Interviewer: The design is a nanobody against a type II toxin-antitoxin system RelE/ParE family toxin.

The target sequence is: MIKNFADTETERLFATGKSRRLPPDILRRVVKRLTQLDAATMVEDLRIPPSNRLEPLGGNRSGQWSVRINDQWRLCFRFVGGDALDVEIVDYH

The starting binder is: QLQLVESGGGLVQAGGSLRLSCTASGSYFNIGWFRQGPGKEREFVASITVAGGTTYYVDSVKGRFTISRDNAKNTLYLQMNSLKSEDTAVYYCAAFTLTEDGVDTHWGKGTRVTVSS

The predicted pose of the binder on its target:
């Protein structure tokens, strides 16, 4: 279950179906990944489908995970006790 | 096809309670309530996700309104307590679906709530 967001535009999209600042061409994929994350009970649930490319993050984001939205965008989050925290969309390649 | 049918609106005194219902057929990832007061734009009230059951509320209704869903009946509820005159509006059930091109919102016809002093 998603408990909080680090990014207000991502939260607005998931809560209300609307976004003013996110690129329109990624909205479908963002919502699809958020729905999968909200349904997840353990982080390993996100390894399926393999196109998610679930990865643990290092460096400044140590303790976080990412799933792929496309070649430029990832969904980043912490996963603790069955809950997703600090959910945000990040421009990474 | 996705169909949304609201019910439960009416006239209620300030401080009173109402329960709105929305019967939703079809597939969606999130469902909720919006409202439109006189001379105002339609505003978000509350939503609940299908997958995780996560709830969202606009700040002005937190602690007074409760959204819930009966998955077996495909029915969405909004319990409205401690109603204020500011809550007077047409309340719309809204379902959010994924399409090839993005995200679509499907609206019910609305149910009127009037809160009198």
């Amino acid at each position: 279950m998603i408990k909080n967001f680090a990014d207000t535009e991502t939260e607005r999209l998931f809560a209300t179906g609307k976004s003013r600042r996110l690129p329109p061409d990624i909205l479908r994929r963002v919502v699809k990944r958020l729905t999968q994350l909200d349904a997840a009970t353990m982080v390993e649930d996100l390894r399926i489908p393999p196109s998610n490319r679930l990865e643990p993050l290092g460096g400044n984001r140590s303790g976080q995970w990412s799933v792929r939205i496309n070649d430029q965008w990832r969904l980043c989050f912490r996963f603790v006790g069955g809950d997703a925290l600090d959910v945000e969309i990040v421009d990474y390649h | 096809q996705l169909q949304l049918v609201e019910s439960g609106g009416g006239l209620v005194q300030a401080g009173g309670s109402l329960r709105l219902s929305c019967t939703a057929s079809g597939s969606y990832f999130n469902i909720g309530w919006f409202r439109q007061g006189p001379g105002k734009e339609r505003e978000f009230v509350a939503s609940i996700t299908v997958a995780g059951g996560t709830t969202y509320y606009v700040d002005s209704v937190k602690g007074r309104f409760t959204i819930s869903r009966d998955n077996a009946k495909n029915t969405l509820y909004l319990q409205m307590n401690s109603l204020k005159s500011e809550d007077t509006a047409v309340y719309y059930c809204a379902a959010f679906t994924l399409t090839e091109d993005g995200v679509d919102t499907h609206w019910g016809k609305g149910t009127r709530v009037t809160v009198s002093s």

How does it sit?

Designer: Every structure and outcome here comes from computation, and none is confirmed by experiment. Numbering runs sequentially along each chain, not by an antibody scheme.

Binder F29, T49 and Y56 gather around target F14, while binder N30 and S47 hydrogen-bond to the backbone of target F14 and A15. In the binder's CDR2 loop, T49, G52 and T54 all hydrogen-bond to target D38. From CDR3, F96 rests on target T16 and G17, and L98 and T99 reach target R28.

Interviewer: What does the binder substitution G52R do?

Designer: The glycine bonds to target D38 through its backbone. Arginine is predicted to weaken binding. It lies against target M1, D38 and A39, but that hydrogen bond disappears, as does binder L98's contact with target R28. The added packing probably cannot compensate.

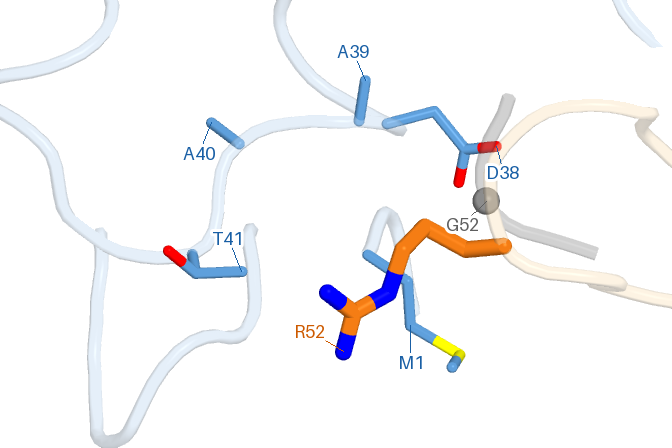
G52R, with the old side chain gray, the new one orange, and target residues including M1, D38 and A39 blue. These views use one predicted model apiece and draw its polar contacts as dashes; the description keeps to bonds found in a majority of the models.

Interviewer: And S47F, just before CDR2?

Designer: The serine bonds to the backbone of target A15. This candidate ranks far worse, and the model cannot place it reliably. Phenylalanine lacks the hydroxyl and is probably too bulky here.

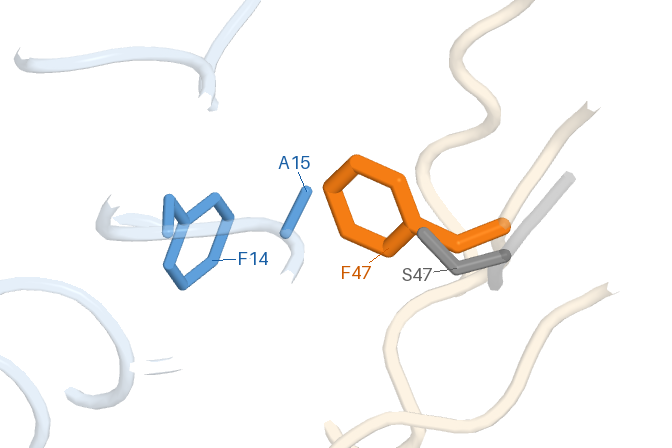
S47F beside target F14 and A15.

Interviewer: What about G52L?

Designer: It replaces the same glycine at target D38, and is much less likely to bind, by the model. No dependable arrangement emerges. The turn may need glycine's small size or backbone freedom.

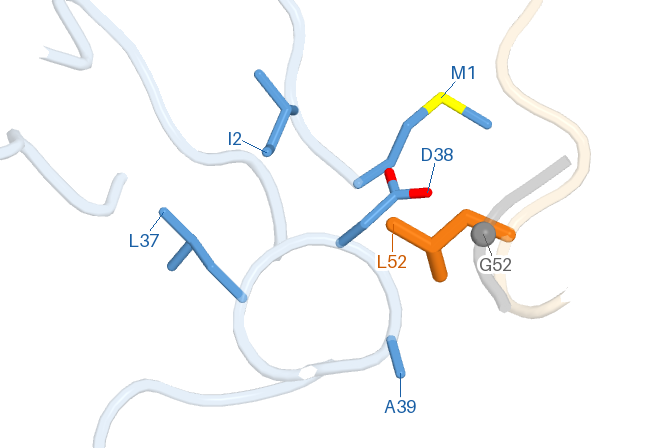
G52L laid onto the earlier design's pose, near target M1, D38 and A39.

Interviewer: How does T49N fare?

Designer: The threonine touches target F14 and bonds to D38. Asparagine is predicted to weaken binding greatly. There is no trustworthy complex to inspect, but a polar amide may be a poor neighbour for the F14 ring.

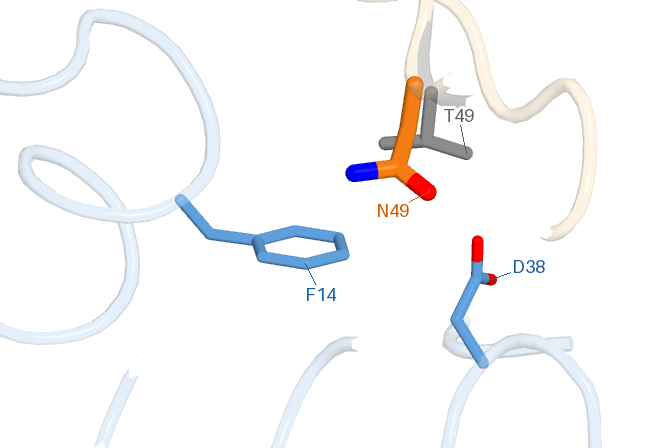
T49N with target F14 and D38.

Interviewer: What happens with Y56V?

Designer: The tyrosine covers target F5, F14 and A15. Valine ranks about level with the baseline, the best design so far, and is not kept. It meets target E11, F14 and A15. Elsewhere, binder S47 loses its hydrogen bond while binder V103 gains one to target K18, so gains and losses may cancel.

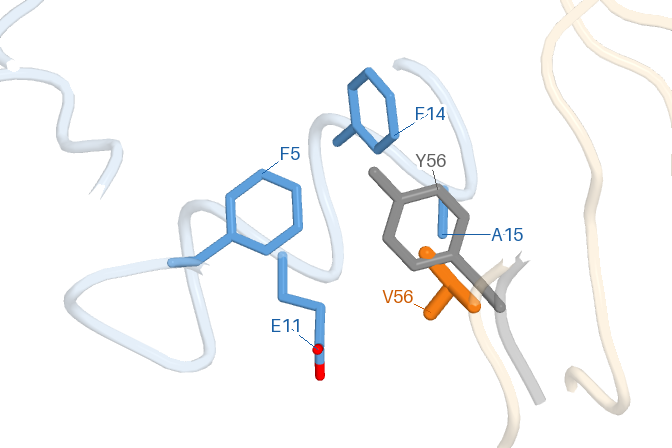
Y56V among target F5, E11, F14 and A15.

Interviewer: And F96N, in CDR3?

Designer: The ring lies over target T16 and G17, where a helix ends. The substitution is predicted to strengthen binding and enters the baseline. Asparagine still touches G17 and adds a hydrogen bond to the T16 backbone. Helix ends often expose unpaired backbone groups, which plausibly suits a small amide.

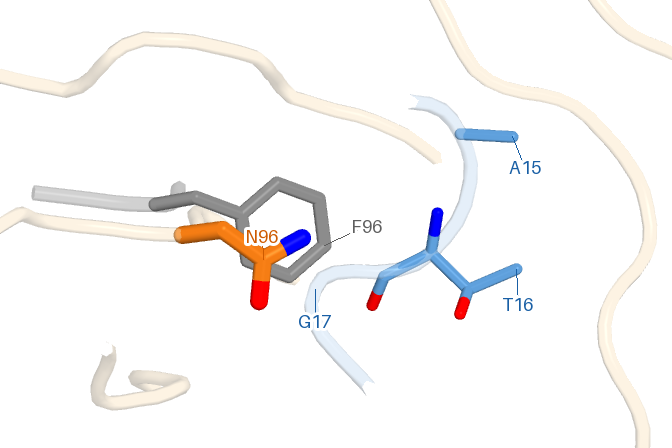
F96N beside target A15, T16 and G17.

Interviewer: What does T54L do on that baseline?

Designer: The threonine hydrogen-bonds to target D38. Leucine ranks far worse. It leans on target I2 and K3 instead, and binder T49 also loses its bond to D38. New backbone bonds from binder A51 and G52 apparently cannot replace two hydroxyls engaging that acidic residue.

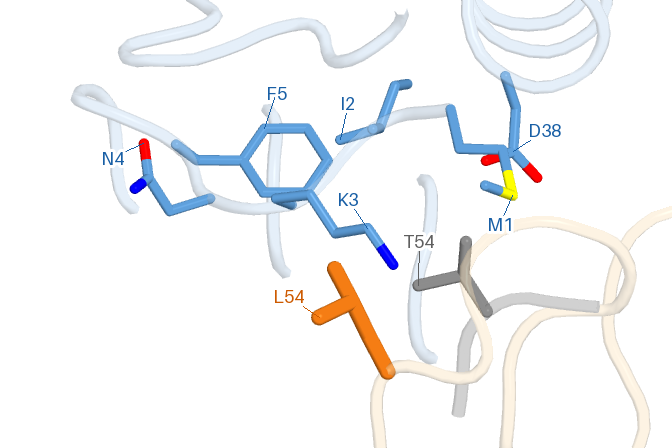
T54L near target I2, K3 and D38.

Interviewer: And T54A?

Designer: This removes the same hydroxyl from beside target D38, and the candidate is less likely to bind, by the model. Alanine touches only target M1. Since even a small replacement costs something, the hydrogen bond itself probably matters.

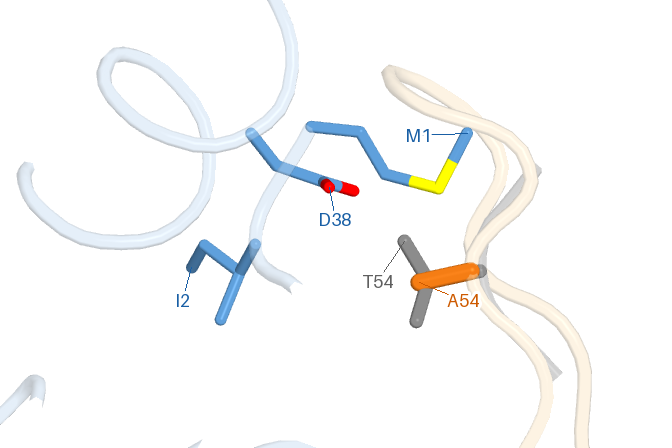
T54A with target M1, I2 and D38.

Interviewer: What about G52R with N96 in place?

Designer: The baseline's glycine still bonds to target D38, and arginine again ranks worse. It contacts target M1, D38 and A39, now also bonding to the A39 backbone. That seems a poor trade for the original bond.

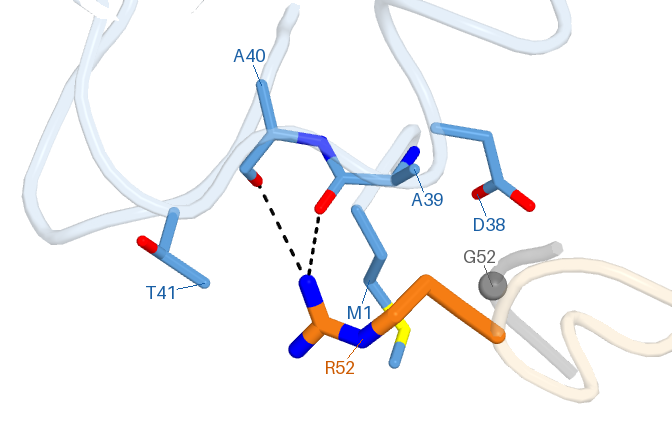
G52R alongside target M1, D38 and A39.

Interviewer: How does G102D, in CDR3, turn out?

Designer: This glycine only grazes target R28. Aspartate is predicted to weaken binding. It also stays at the fringe of R28, forming no salt bridge, although binder E100 gains a backbone bond to that arginine. The contacts do not explain the decline.

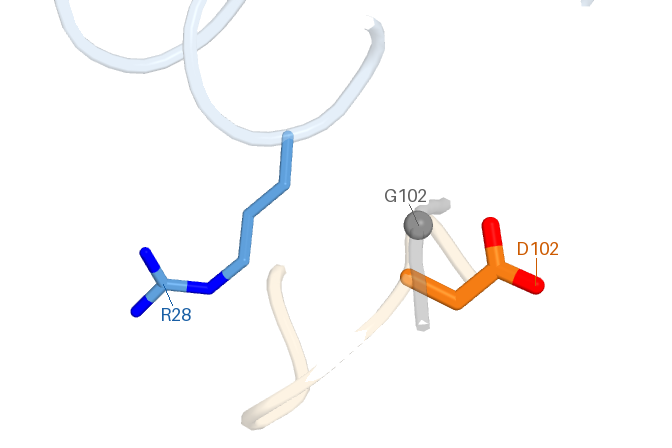
G102D and target R28.

Interviewer: And N96Y?

Designer: The asparagine bonds to the backbone of target T16 and touches G17. Tyrosine ranks far worse. It keeps both kinds of contact and adds packing against T16, so the cause is not evident. Both aromatic residues trail asparagine here, which suggests that bulk is unwelcome.

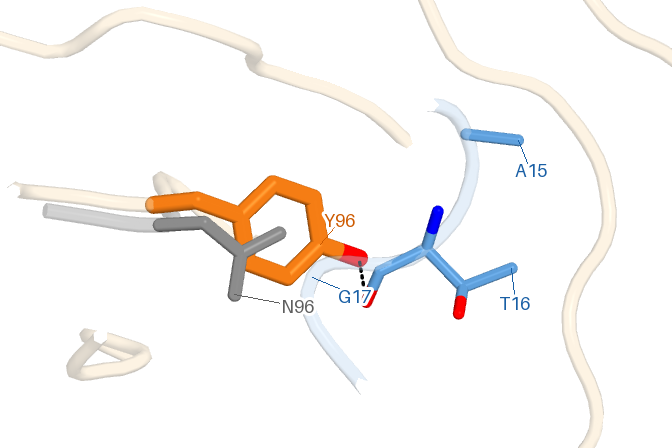
N96Y beside target A15, T16 and G17.

Interviewer: What does L98V change?

Designer: The leucine sits against target R28 and V31. Predicted binding is essentially unchanged, and leucine stays. Valine reaches the same two residues, so either hydrophobic side chain seems adequate.

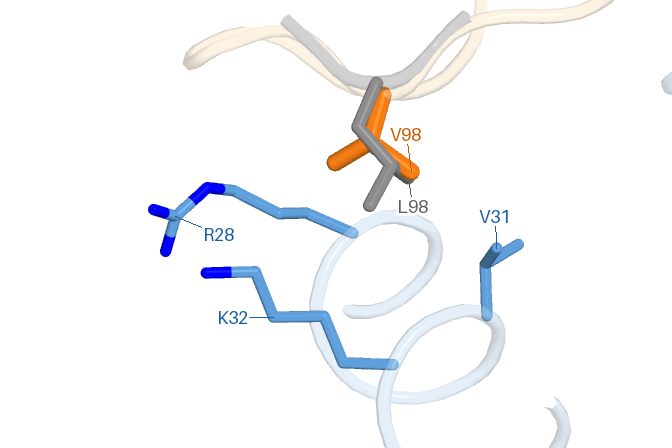
L98V near target R28, V31 and K32.

Interviewer: What about S47Y?

Designer: It replaces the serine bonded to target A15, and is far less likely to bind, by the model. Tyrosine presses on target F14 and A15, but both this position and binder N30 lose their bonds to the A15 backbone. As with phenylalanine, a ring probably crowds a close polar fit.

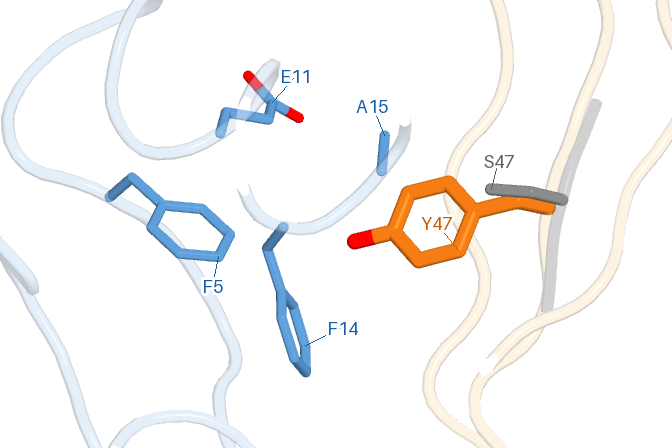
S47Y among target F5, E11, F14 and A15.

Interviewer: And G52F?

Designer: This puts a ring on the residue whose backbone bonds to target D38. It ranks far worse, with no convincing placement. Charged, aliphatic and aromatic replacements all lose here, supporting the idea that the turn needs glycine.

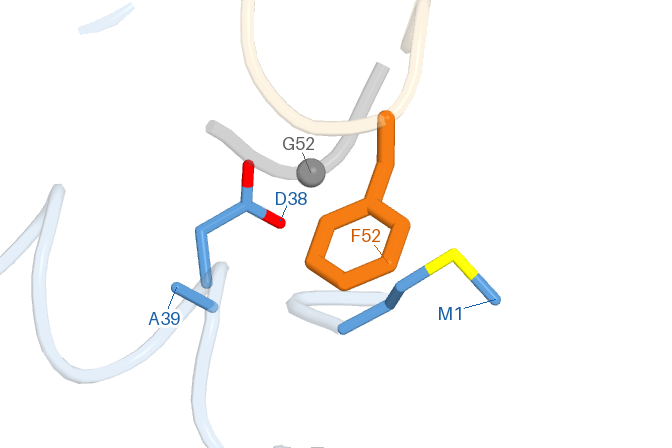
G52F with target M1, D38 and A39.

Interviewer: How does the neighbouring G53K fare?

Designer: That glycine merely brushes target D38. Lysine is predicted to weaken binding sharply. It gains contact with target M1, which does not account for the drop. This position may also depend on glycine's flexibility.

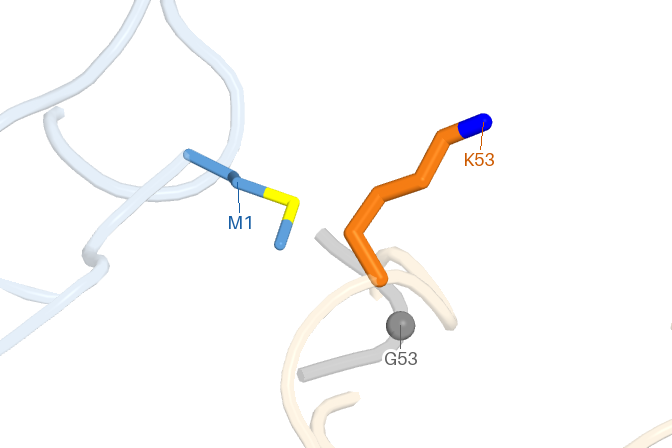
G53K and target M1.

Interviewer: What happens with T49F?

Designer: The threonine links target F14 and D38. Phenylalanine ranks about the same and is not adopted. It gives up the hydrogen bond but spreads across target F14, L34, T35 and D38, while binder F29 loses contact with F14. Broader packing may offset those losses. Together with T49N, this suggests that nonpolar surface matters here.

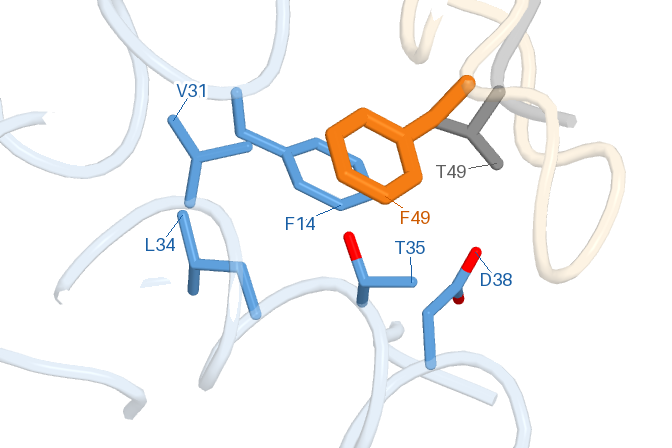
T49F among target F14, L34, T35 and D38.

Interviewer: And T54S?

Designer: The threonine offers its hydroxyl to target D38. Serine is predicted to strengthen binding and joins the baseline. It keeps that bond and adds one to the backbone of target I2, while binder Y56 gains contact with target E11. Unlike alanine and leucine, serine retains the hydroxyl, and shedding the methyl may let it settle more favorably.

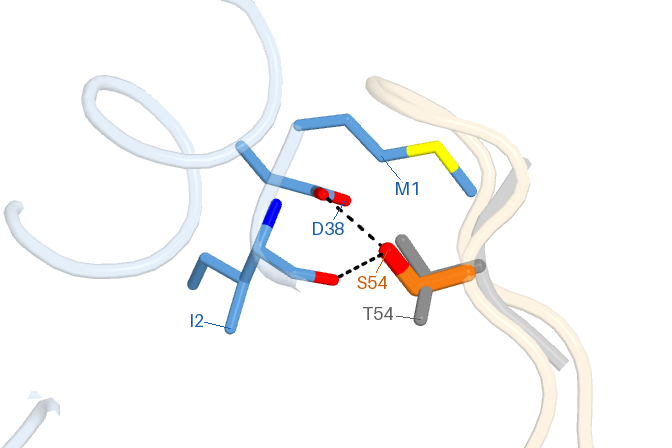
T54S with target M1, I2 and D38.

Interviewer: Which design is best overall?

Designer: The one carrying F96N and T54S, which ranks far better than the start and has a confidently predicted interface.

Its sequence is: QLQLVESGGGLVQAGGSLRLSCTASGSYFNIGWFRQGPGKEREFVASITVAGGSTYYVDSVKGRFTISRDNAKNTLYLQMNSLKSEDTAVYYCAANTLTEDGVDTHWGKGTRVTVSS

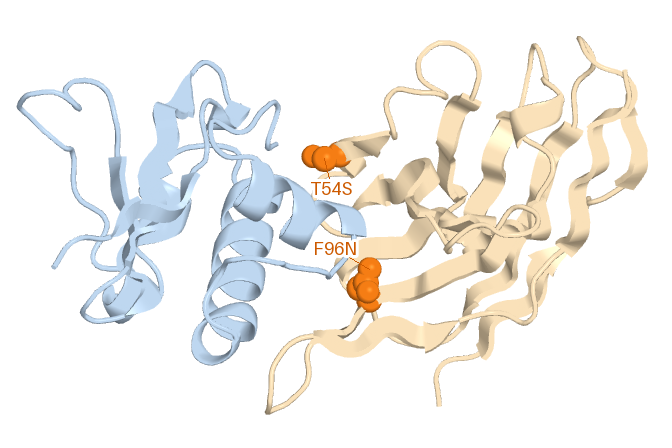
The whole final complex, with the target pale blue, the binder pale orange, and the side chains of binder S54 and N96 as orange spheres.

Interviewer: What does this target want from a binder?

Designer: The predictions favor compact hydrogen-bonding residues at two sites. Along the backbone of target F14 to T16, these are binder N30, S47 and N96. Around target D38, they favor a hydroxyl at binder position 54, preferably serine, beside glycines at 52 and 53.

Nonpolar packing from binder F29, T49, Y56 and L98 covers target F5, F14, A15 and V31. This part is more forgiving, tolerating phenylalanine at 49 or valine at 56 or 98, though without gain.

In the binder, the predictions argue against aromatic rings at 47 and 96, large side chains at 52 and 53, removing the hydroxyl at 54, asparagine at 49 and aspartate at 102. Extra contact with this target does not by itself improve predicted binding.